Target: type II toxin-antitoxin system RelE/ParE family toxin from Aequorivita (possibly one domain of it): MDFNLEFSREADIEFNTIDCFFCAIGVGARFHKDFHLQMMRIQSNPFQFQVRYGDIRIVHLKDFKYSIHYNVVNETITVLRILNQHQSY

Starting nanobody, numbered sequentially: QVQLVESGGGLVQAGGSLRLSCAASRRTSDIKSMAWFRQAPGKEREFVAKITWSSGTTTYGDSVKGRFTISRDNAEYLVYLQMDSLKPEDTAVYYCAASQKYYASGYEELYDYWGQGTQVTVSS

The two are predicted to dock like this:
Amino acid sequence: MDFNLEFSREADIEFNTIDCFFCAIGVGARFHKDFHLQMMRIQSNPFQFQVRYGDIRIVHLKDFKYSIHYNVVNETITVLRILNQHQSY
Amino acid sequence: QVQLVESGGGLVQAGGSLRLSCAASRRTSDIKSMAWFRQAPGKEREFVAKITWSSGTTTYGDSVKGRFTISRDNAEYLVYLQMDSLKPEDTAVYYCAASQKYYASGYEELYDYWGQGTQVTVSS
């Protein structure tokens, strides 16, 4: 595992807002587990997901309608956004 | 290896305030978030508060929300917990923890570094 992992300011805020929401309705642990599993997939091989726009790749959560938008530059993975799948990008 | 050292614990009357500090033994850029947990005698360790380095976003456990404030200084290795309106139920050993992940939240298994703890005792 040679990739550094960073969150943009926006992604950090988005994660905490979403995590807080799911915790409040009783499914926070399930959301977090799904999110963590997708992060592990990204870190194990960040190139396994095709570039979708610009230099951005997208991974969908399995059980929640959210997607992780990230890029890879100079061996750094940056999570740029965490967006509801109903949103245009 | 990073060691975290808590300070500021002690005995205080109910309704009082304390400020805890947590310092890293060395600076490291791999820390992405820091948190406070606490453990009362005979109970499981519980999440108190966290702060992330990217946005400065804070999150609190329900039992301390509105009374405790987590903050950091710009040096990125010093974190504070301001505890106001203290109750006897806040009596516990308070632990500082740090994670290499932005998303560790209240999940203690995702914290890589732990302090030895500082005792806070709130008398009635």

All structures and binding effects here are computed estimates that only experiments could confirm.

## Candidate 1

The binder received arginine in place of Lys50 (CDR2) and glycine in place of Ser105 (CDR3), which had hydrogen-bonded to target Asn16 and Asp19, respectively. It was a much poorer predicted binder than the starting baseline. Arg50 kept its bond and binder Leu110 reached target His32, but Gly105 only grazed Asp19. Glycine may have loosened the loop.

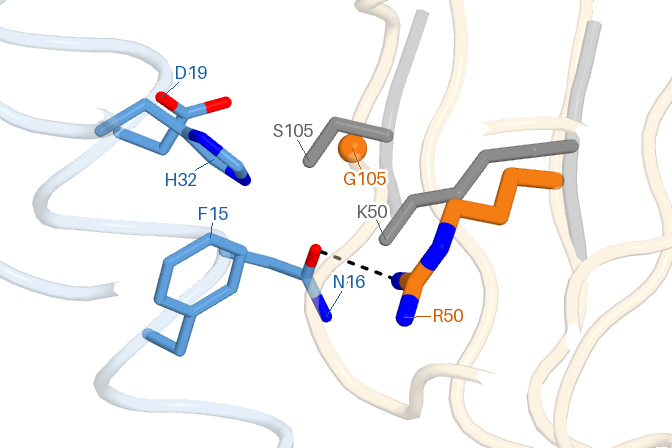
Lys50 to arginine and Ser105 to glycine near target Asn16 and Asp19, with old side chains gray, new ones orange and target residues blue. The close-ups each come from a single predicted structure, whose polar contacts are dashed; the text follows the consensus of the predictions, so the two can differ.

## Candidate 2

Arginine went in place of Ser55 (CDR2), which bonded to target Arg9 and Asp12, and histidine in place of Tyr103 (CDR3). The tyrosine had packed against target Phe7, Phe15, His32, Phe35, His36 and Met39, hydrogen-bonding to both histidines. The pair was predicted to be severely damaging. No reliable pose emerged, perhaps because a smaller, more polar ring suited this largely hydrophobic patch poorly.

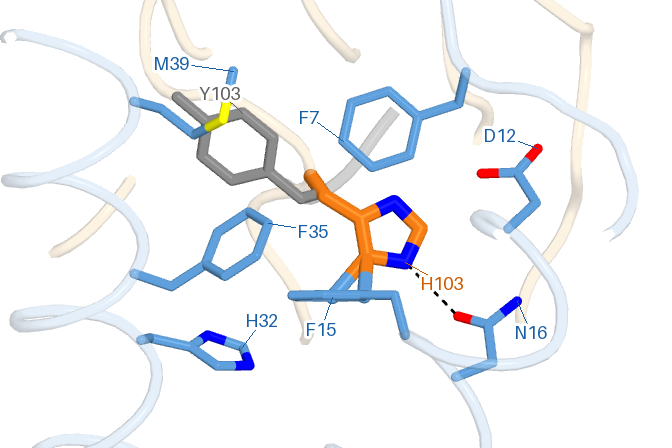
Tyr103 to histidine among target Phe7, Phe15, His32, Phe35 and Met39.

## Candidate 3

This candidate had serine in place of Tyr102 (CDR3), which lay against target Glu6 and Phe7 and bonded to Glu6, and leucine in place of Ser105, the partner of target Asp19. The predicted effect was strongly deleterious. Its placement was uncertain; lost aromatic packing or crowding by leucine could have been responsible.

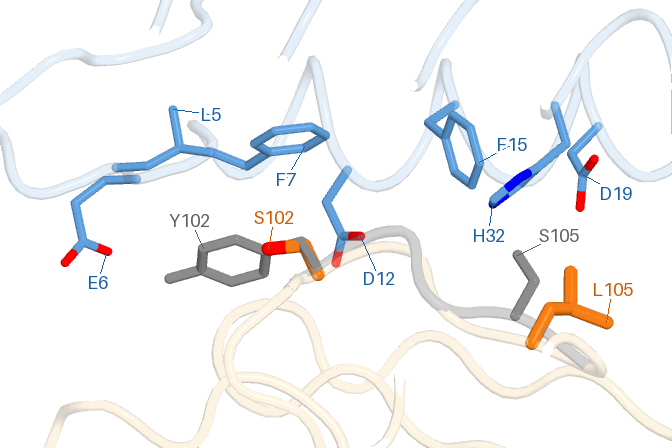
Tyr102 to serine and Ser105 to leucine, laid onto the baseline pose near target Glu6, Phe7 and Asp19.

## Candidate 4

Isoleucine in place of Thr57 (CDR2), which rested on target Asn16, accompanied tryptophan in place of Tyr107 (CDR3). That tyrosine had touched target Ala29 and His32 and bonded to the Gly28 and Ala29 backbone. The result was a poorer predicted binder. Ile57 packed on target Asp12 and Ile13, and binder Leu110 met target His36, but Trp107 retained only His32. Losing the hydroxyl's bonds probably outweighed the gains.

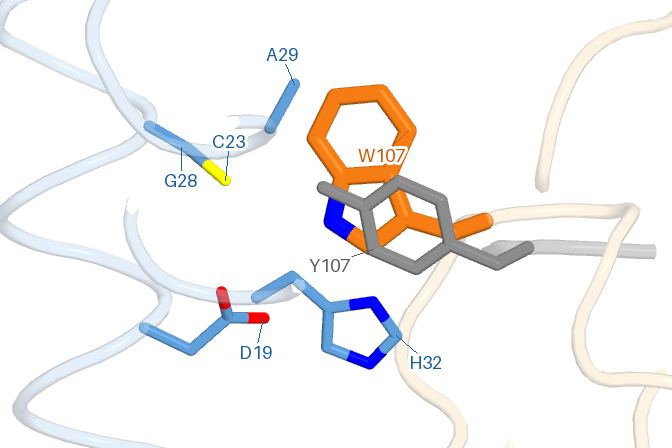
Tyr107 to tryptophan beside target Gly28, Ala29 and His32.

## Candidate 5

Glycine was put in place of both Ser55 and Ser105, which between them bonded to target Arg9, Asp12 and Asp19. This was predicted to be highly damaging. Gly55 kept a backbone bond to Asp12, while Gly105 made no lasting contact. Binder Thr57 and Leu110 gained contacts, but two glycines may have left the loops too flexible.

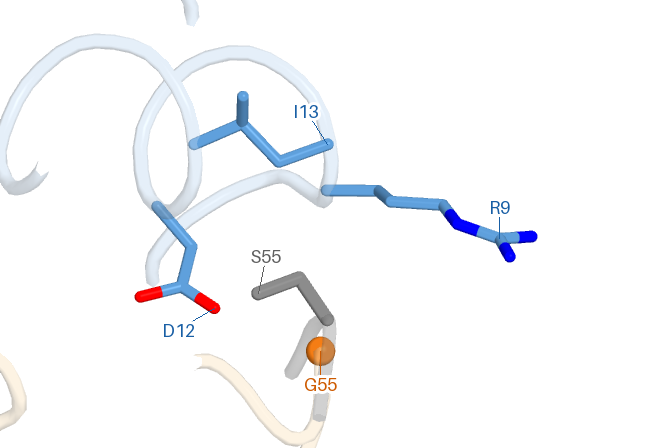
Ser55 to glycine near target Arg9, Asp12 and Ile13.

## Candidate 6

Aspartate in place of Ser55, a partner of target Arg9 and Asp12, came with glutamine in place of Tyr102, which covered target Glu6 and Phe7. Predicted binding was far poorer, and no dependable complex resulted. Asp55 might have repelled Asp12, and glutamine offered no ring for packing.

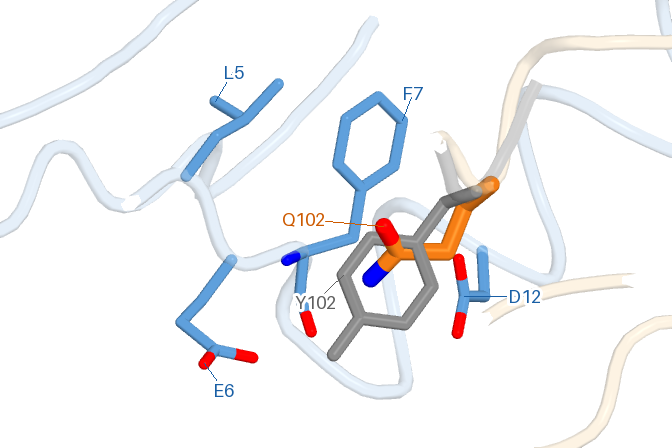
Tyr102 to glutamine beside target Glu6 and Phe7.

## Candidate 7

CDR2 received asparagine in place of Ser54, which bonded to the target's Phe7 backbone and packed on Asp12, and leucine in place of Thr59, which brushed target Asn16. The pair was predicted to be beneficial and became the baseline. Asn54 kept the backbone bond and packed on target Arg9, while Leu59 lightly touched target Asn16, Asp19 and Cys20. Binder Thr57 gained a bond to target Asp12 and packing on Asp12 and Ile13, suggesting a better-seated loop, though neither substitution could be credited alone.

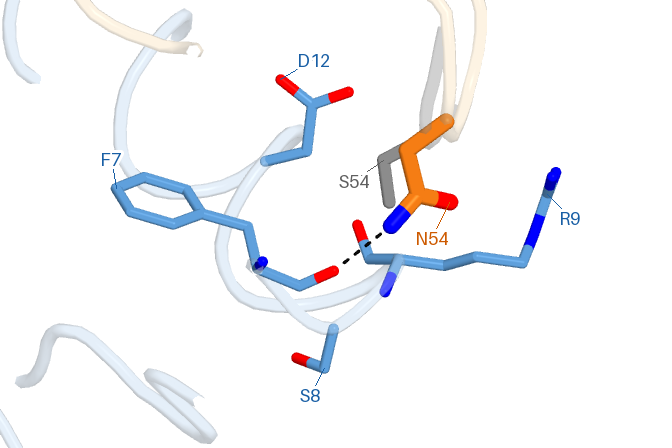
Ser54 to asparagine near target Phe7, Arg9 and Asp12.

## Candidate 8

Serine went in place of Lys50, which bonded to target Asn16, and leucine in place of Tyr103, which occupied the target's Phe15/Phe35/Met39 patch. The candidate was a far poorer predicted binder, with no trustworthy pose. Serine was probably too short to reach, and leucine, although hydrophobic, lacked tyrosine's flat ring and hydroxyl.

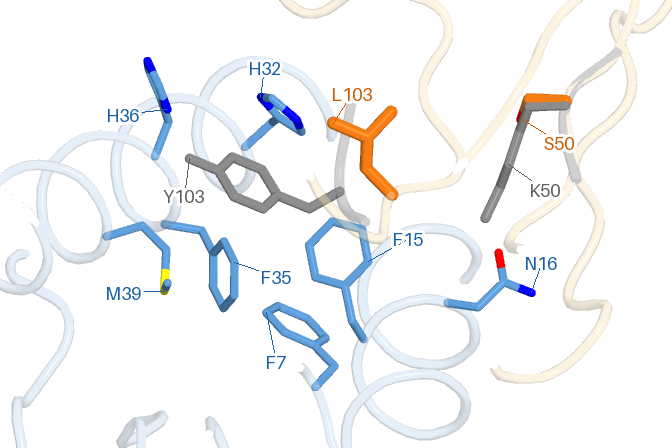
Lys50 to serine and Tyr103 to leucine, laid onto the baseline pose near target Phe15, Asn16 and Phe35.

## Candidate 9

The substitutions were lysine in place of Thr57, which contacted target Asp12, Ile13 and Asn16, and histidine in place of Thr58, whose backbone bonded to Asn16. Together they were predicted to be very deleterious. The complex could not be modelled reliably; larger side chains may have displaced CDR2 from the target helix.

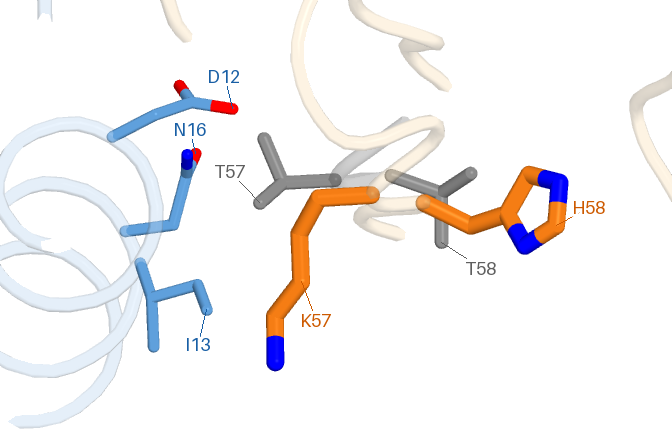
Thr57 to lysine and Thr58 to histidine near target Asp12, Ile13 and Asn16.

## Candidate 10

Serine in place of Tyr102 was paired with glycine in place of Ser105, whose original side chains bonded to target Glu6 and Asp19, respectively. The prediction was of severe damage to binding. Both new residues only skimmed the target. Despite gains at binder Ser55 and Leu59, binder Lys32, Thr52 and Asn54 lost their polar links to target Glu6, Asp12 and Phe7, suggesting that the disturbance spread beyond CDR3.

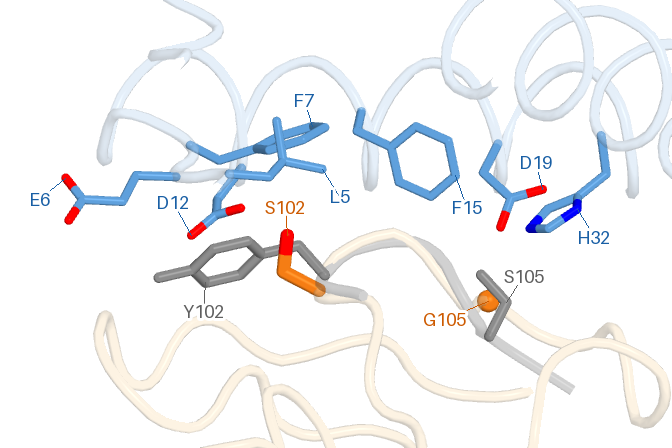
Tyr102 to serine and Ser105 to glycine near target Glu6, Phe7 and Asp19.

## Candidate 11

CDR3 took proline in place of Lys101 and isoleucine in place of Tyr107, which packed on target His36 and His32, respectively. This gave a much poorer predicted binder whose position remained unresolved. Proline may have distorted the loop, and isoleucine could not reproduce an aromatic contact.

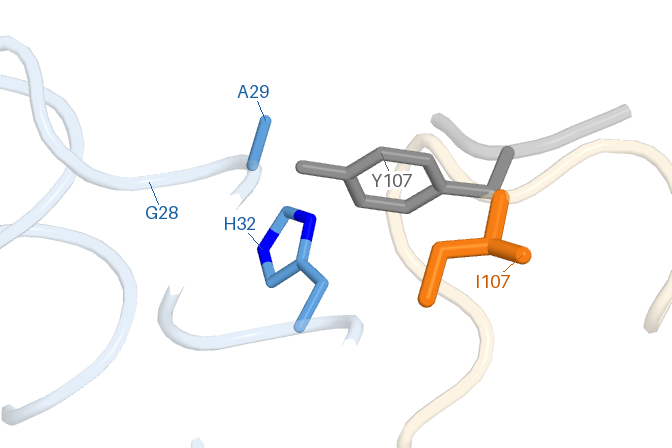
Tyr107 to isoleucine near target Gly28, Ala29 and His32.

## Candidate 12

Lysine in place of Tyr102, the neighbour of target Glu6 and Phe7, joined glycine in place of Ser105, which bonded to target Asp19. The combination was predicted to be strongly deleterious, and no convincing pose was found. Any attraction between lysine and Glu6 apparently could not offset the lost ring or the added glycine.

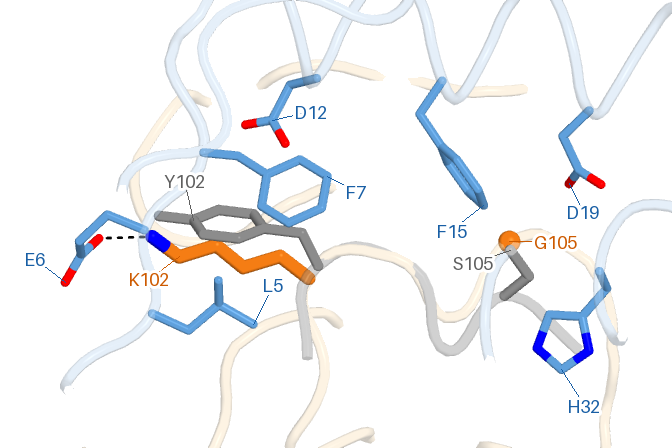
Tyr102 to lysine and Ser105 to glycine near target Glu6, Phe7 and Asp19.

## Candidate 13

The binder carried arginine in place of Ser55, which touched target Asp12 and Ile13, and phenylalanine in place of Tyr103, which filled the hydrophobic patch and bonded to target His36. Heavy damage was predicted, with no reliable placement. The missing hydroxyl may have mattered, but arginine's bulk and charge near target Arg9 could equally have explained it.

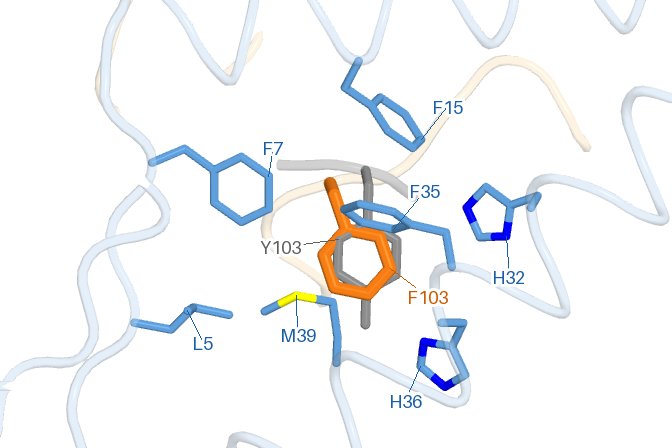
Tyr103 to phenylalanine among target Phe15, Phe35, His36 and Met39.

## Candidate 14

Valine went in place of Thr58, whose backbone bonded to target Asn16, and arginine in place of Tyr103, which nestled against target Phe15, Phe35 and Met39. Predicted binding was much poorer and the pose uncertain. Burying a charge among those nonpolar residues was a likely cost.

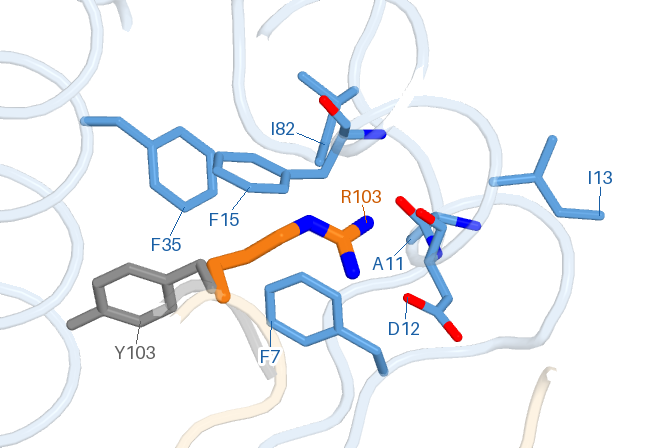
Tyr103 to arginine, laid onto the baseline pose near target Phe7, Phe15 and Phe35.

## Candidate 15

Tryptophan in place of Asn54, which contacted target Phe7 and Arg9, came with glutamine in place of Leu110 (CDR3), which packed on target His36. The pair was predicted to be highly damaging and yielded no credible complex. Tryptophan may have been too bulky, or glutamine too polar.

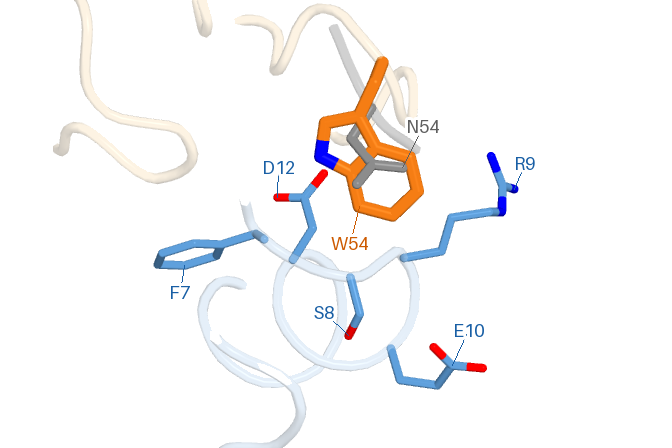
Asn54 to tryptophan, laid onto the baseline pose near target Phe7, Arg9 and Asp12.

## Candidate 16

Alanine went in place of Ser105, which bonded to target Asp19, and phenylalanine in place of Leu110, which rested on target His36. This was a better predicted binder and became the baseline. Phe110 packed on both target His32 and His36, while Ala105 grazed target Phe15 and Asp19.

Elsewhere in the binder, Tyr107 bonded to target Asp19, Lys50 formed a salt bridge with target Asp12, and Leu59 packed on target Asn16. These gains and the broader ring plausibly outweighed contacts lost at binder Asn54 and Ser55. The serine hydroxyl appeared dispensable in this pairing.

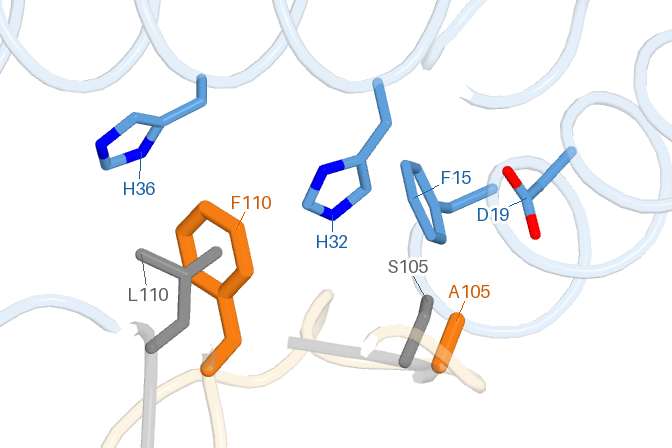
Ser105 to alanine and Leu110 to phenylalanine near target Phe15, Asp19, His32 and His36.

## Candidate 17

Aspartate in place of Thr57, which packed on target Asp12, accompanied threonine in place of Lys101, which brushed target His36. The predicted effect was severely deleterious. Asp57 touched target Ile13 and bonded to Asn16, while Thr101 had no persistent contact. Binder Lys50 lost its salt bridge, and binder Leu59 and Tyr103 lost some packing, despite gains at binder Ser55 and Tyr107. An extra negative charge near Asp12 may have unsettled the interface.

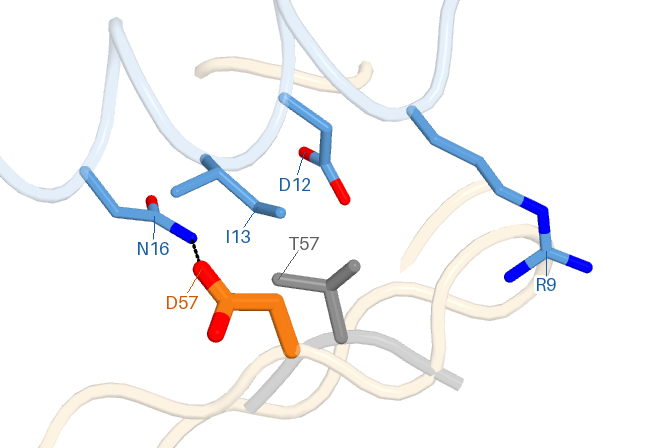
Thr57 to aspartate near target Asp12, Ile13 and Asn16.

## Candidate 18

Glycine went in place of Ser55, now only lightly touching target Arg9 and Asp12, and glutamate in place of Phe110, which covered target His32 and His36. The candidate was a far poorer predicted binder without a dependable pose. Glutamate probably sacrificed the ring packing, and glycine may have loosened CDR2.

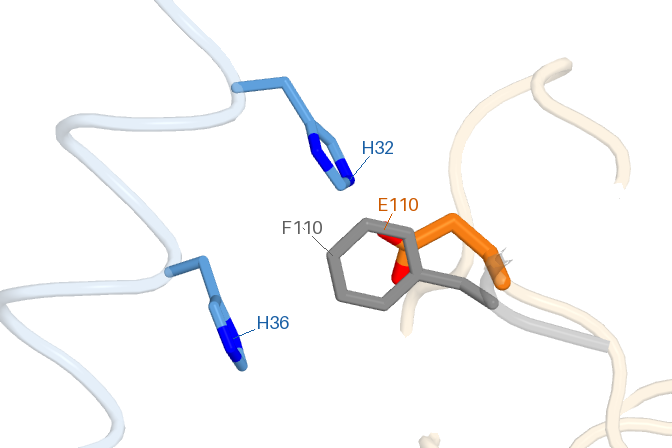
Phe110 to glutamate, laid onto the baseline pose beside target His32 and His36.

## What the target favors

Candidate 16 was the best design, carrying Asn54, Leu59, Ala105 and Phe110. It was a far better predicted binder than the start, with a confidently modelled interface.

Final sequence: QVQLVESGGGLVQAGGSLRLSCAASRRTSDIKSMAWFRQAPGKEREFVAKITWNSGTTLYGDSVKGRFTISRDNAEYLVYLQMDSLKPEDTAVYYCAASQKYYAAGYEEFYDYWGQGTQVTVSS

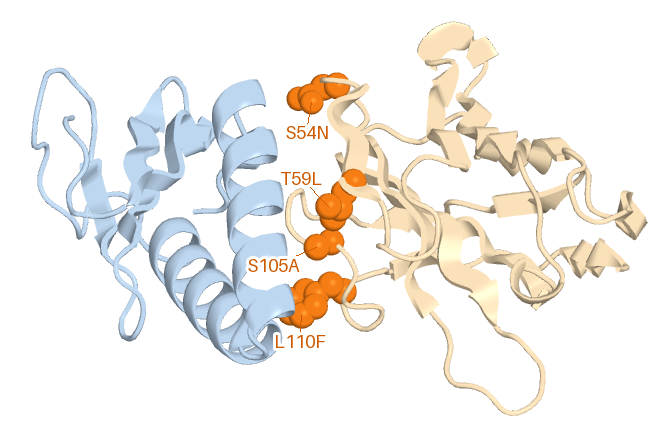
The final complex, with the target pale blue, the binder pale orange and substituted side chains as orange spheres.

The predictions favored aromatic residues in the binder's CDR3. Tyr103 occupied the target's hydrophobic patch and bonded to its His32 and His36, and Phe110 covered those same histidines. Tyr102 engaged target Glu6 and Phe7, while Tyr107 engaged target Asp19, Gly28, Ala29 and His32. All three tyrosines combined packing with hydrogen bonding.

Around them, binder Lys32 (CDR1) and Lys50 formed salt bridges with target Glu6 and Asp12, respectively. Binder Thr52 and Thr57 also met Asp12, and Leu59 rested on target Asn16. Compact side chains were favored at binder positions 54, 55, 57 and 105.

The predictions argued against replacing the tyrosines, putting glycine at 55 or 105, placing charged residues at 55 or 57, or making 110 polar. Because every substitution was tried in a pair, these single-position preferences remained inferences.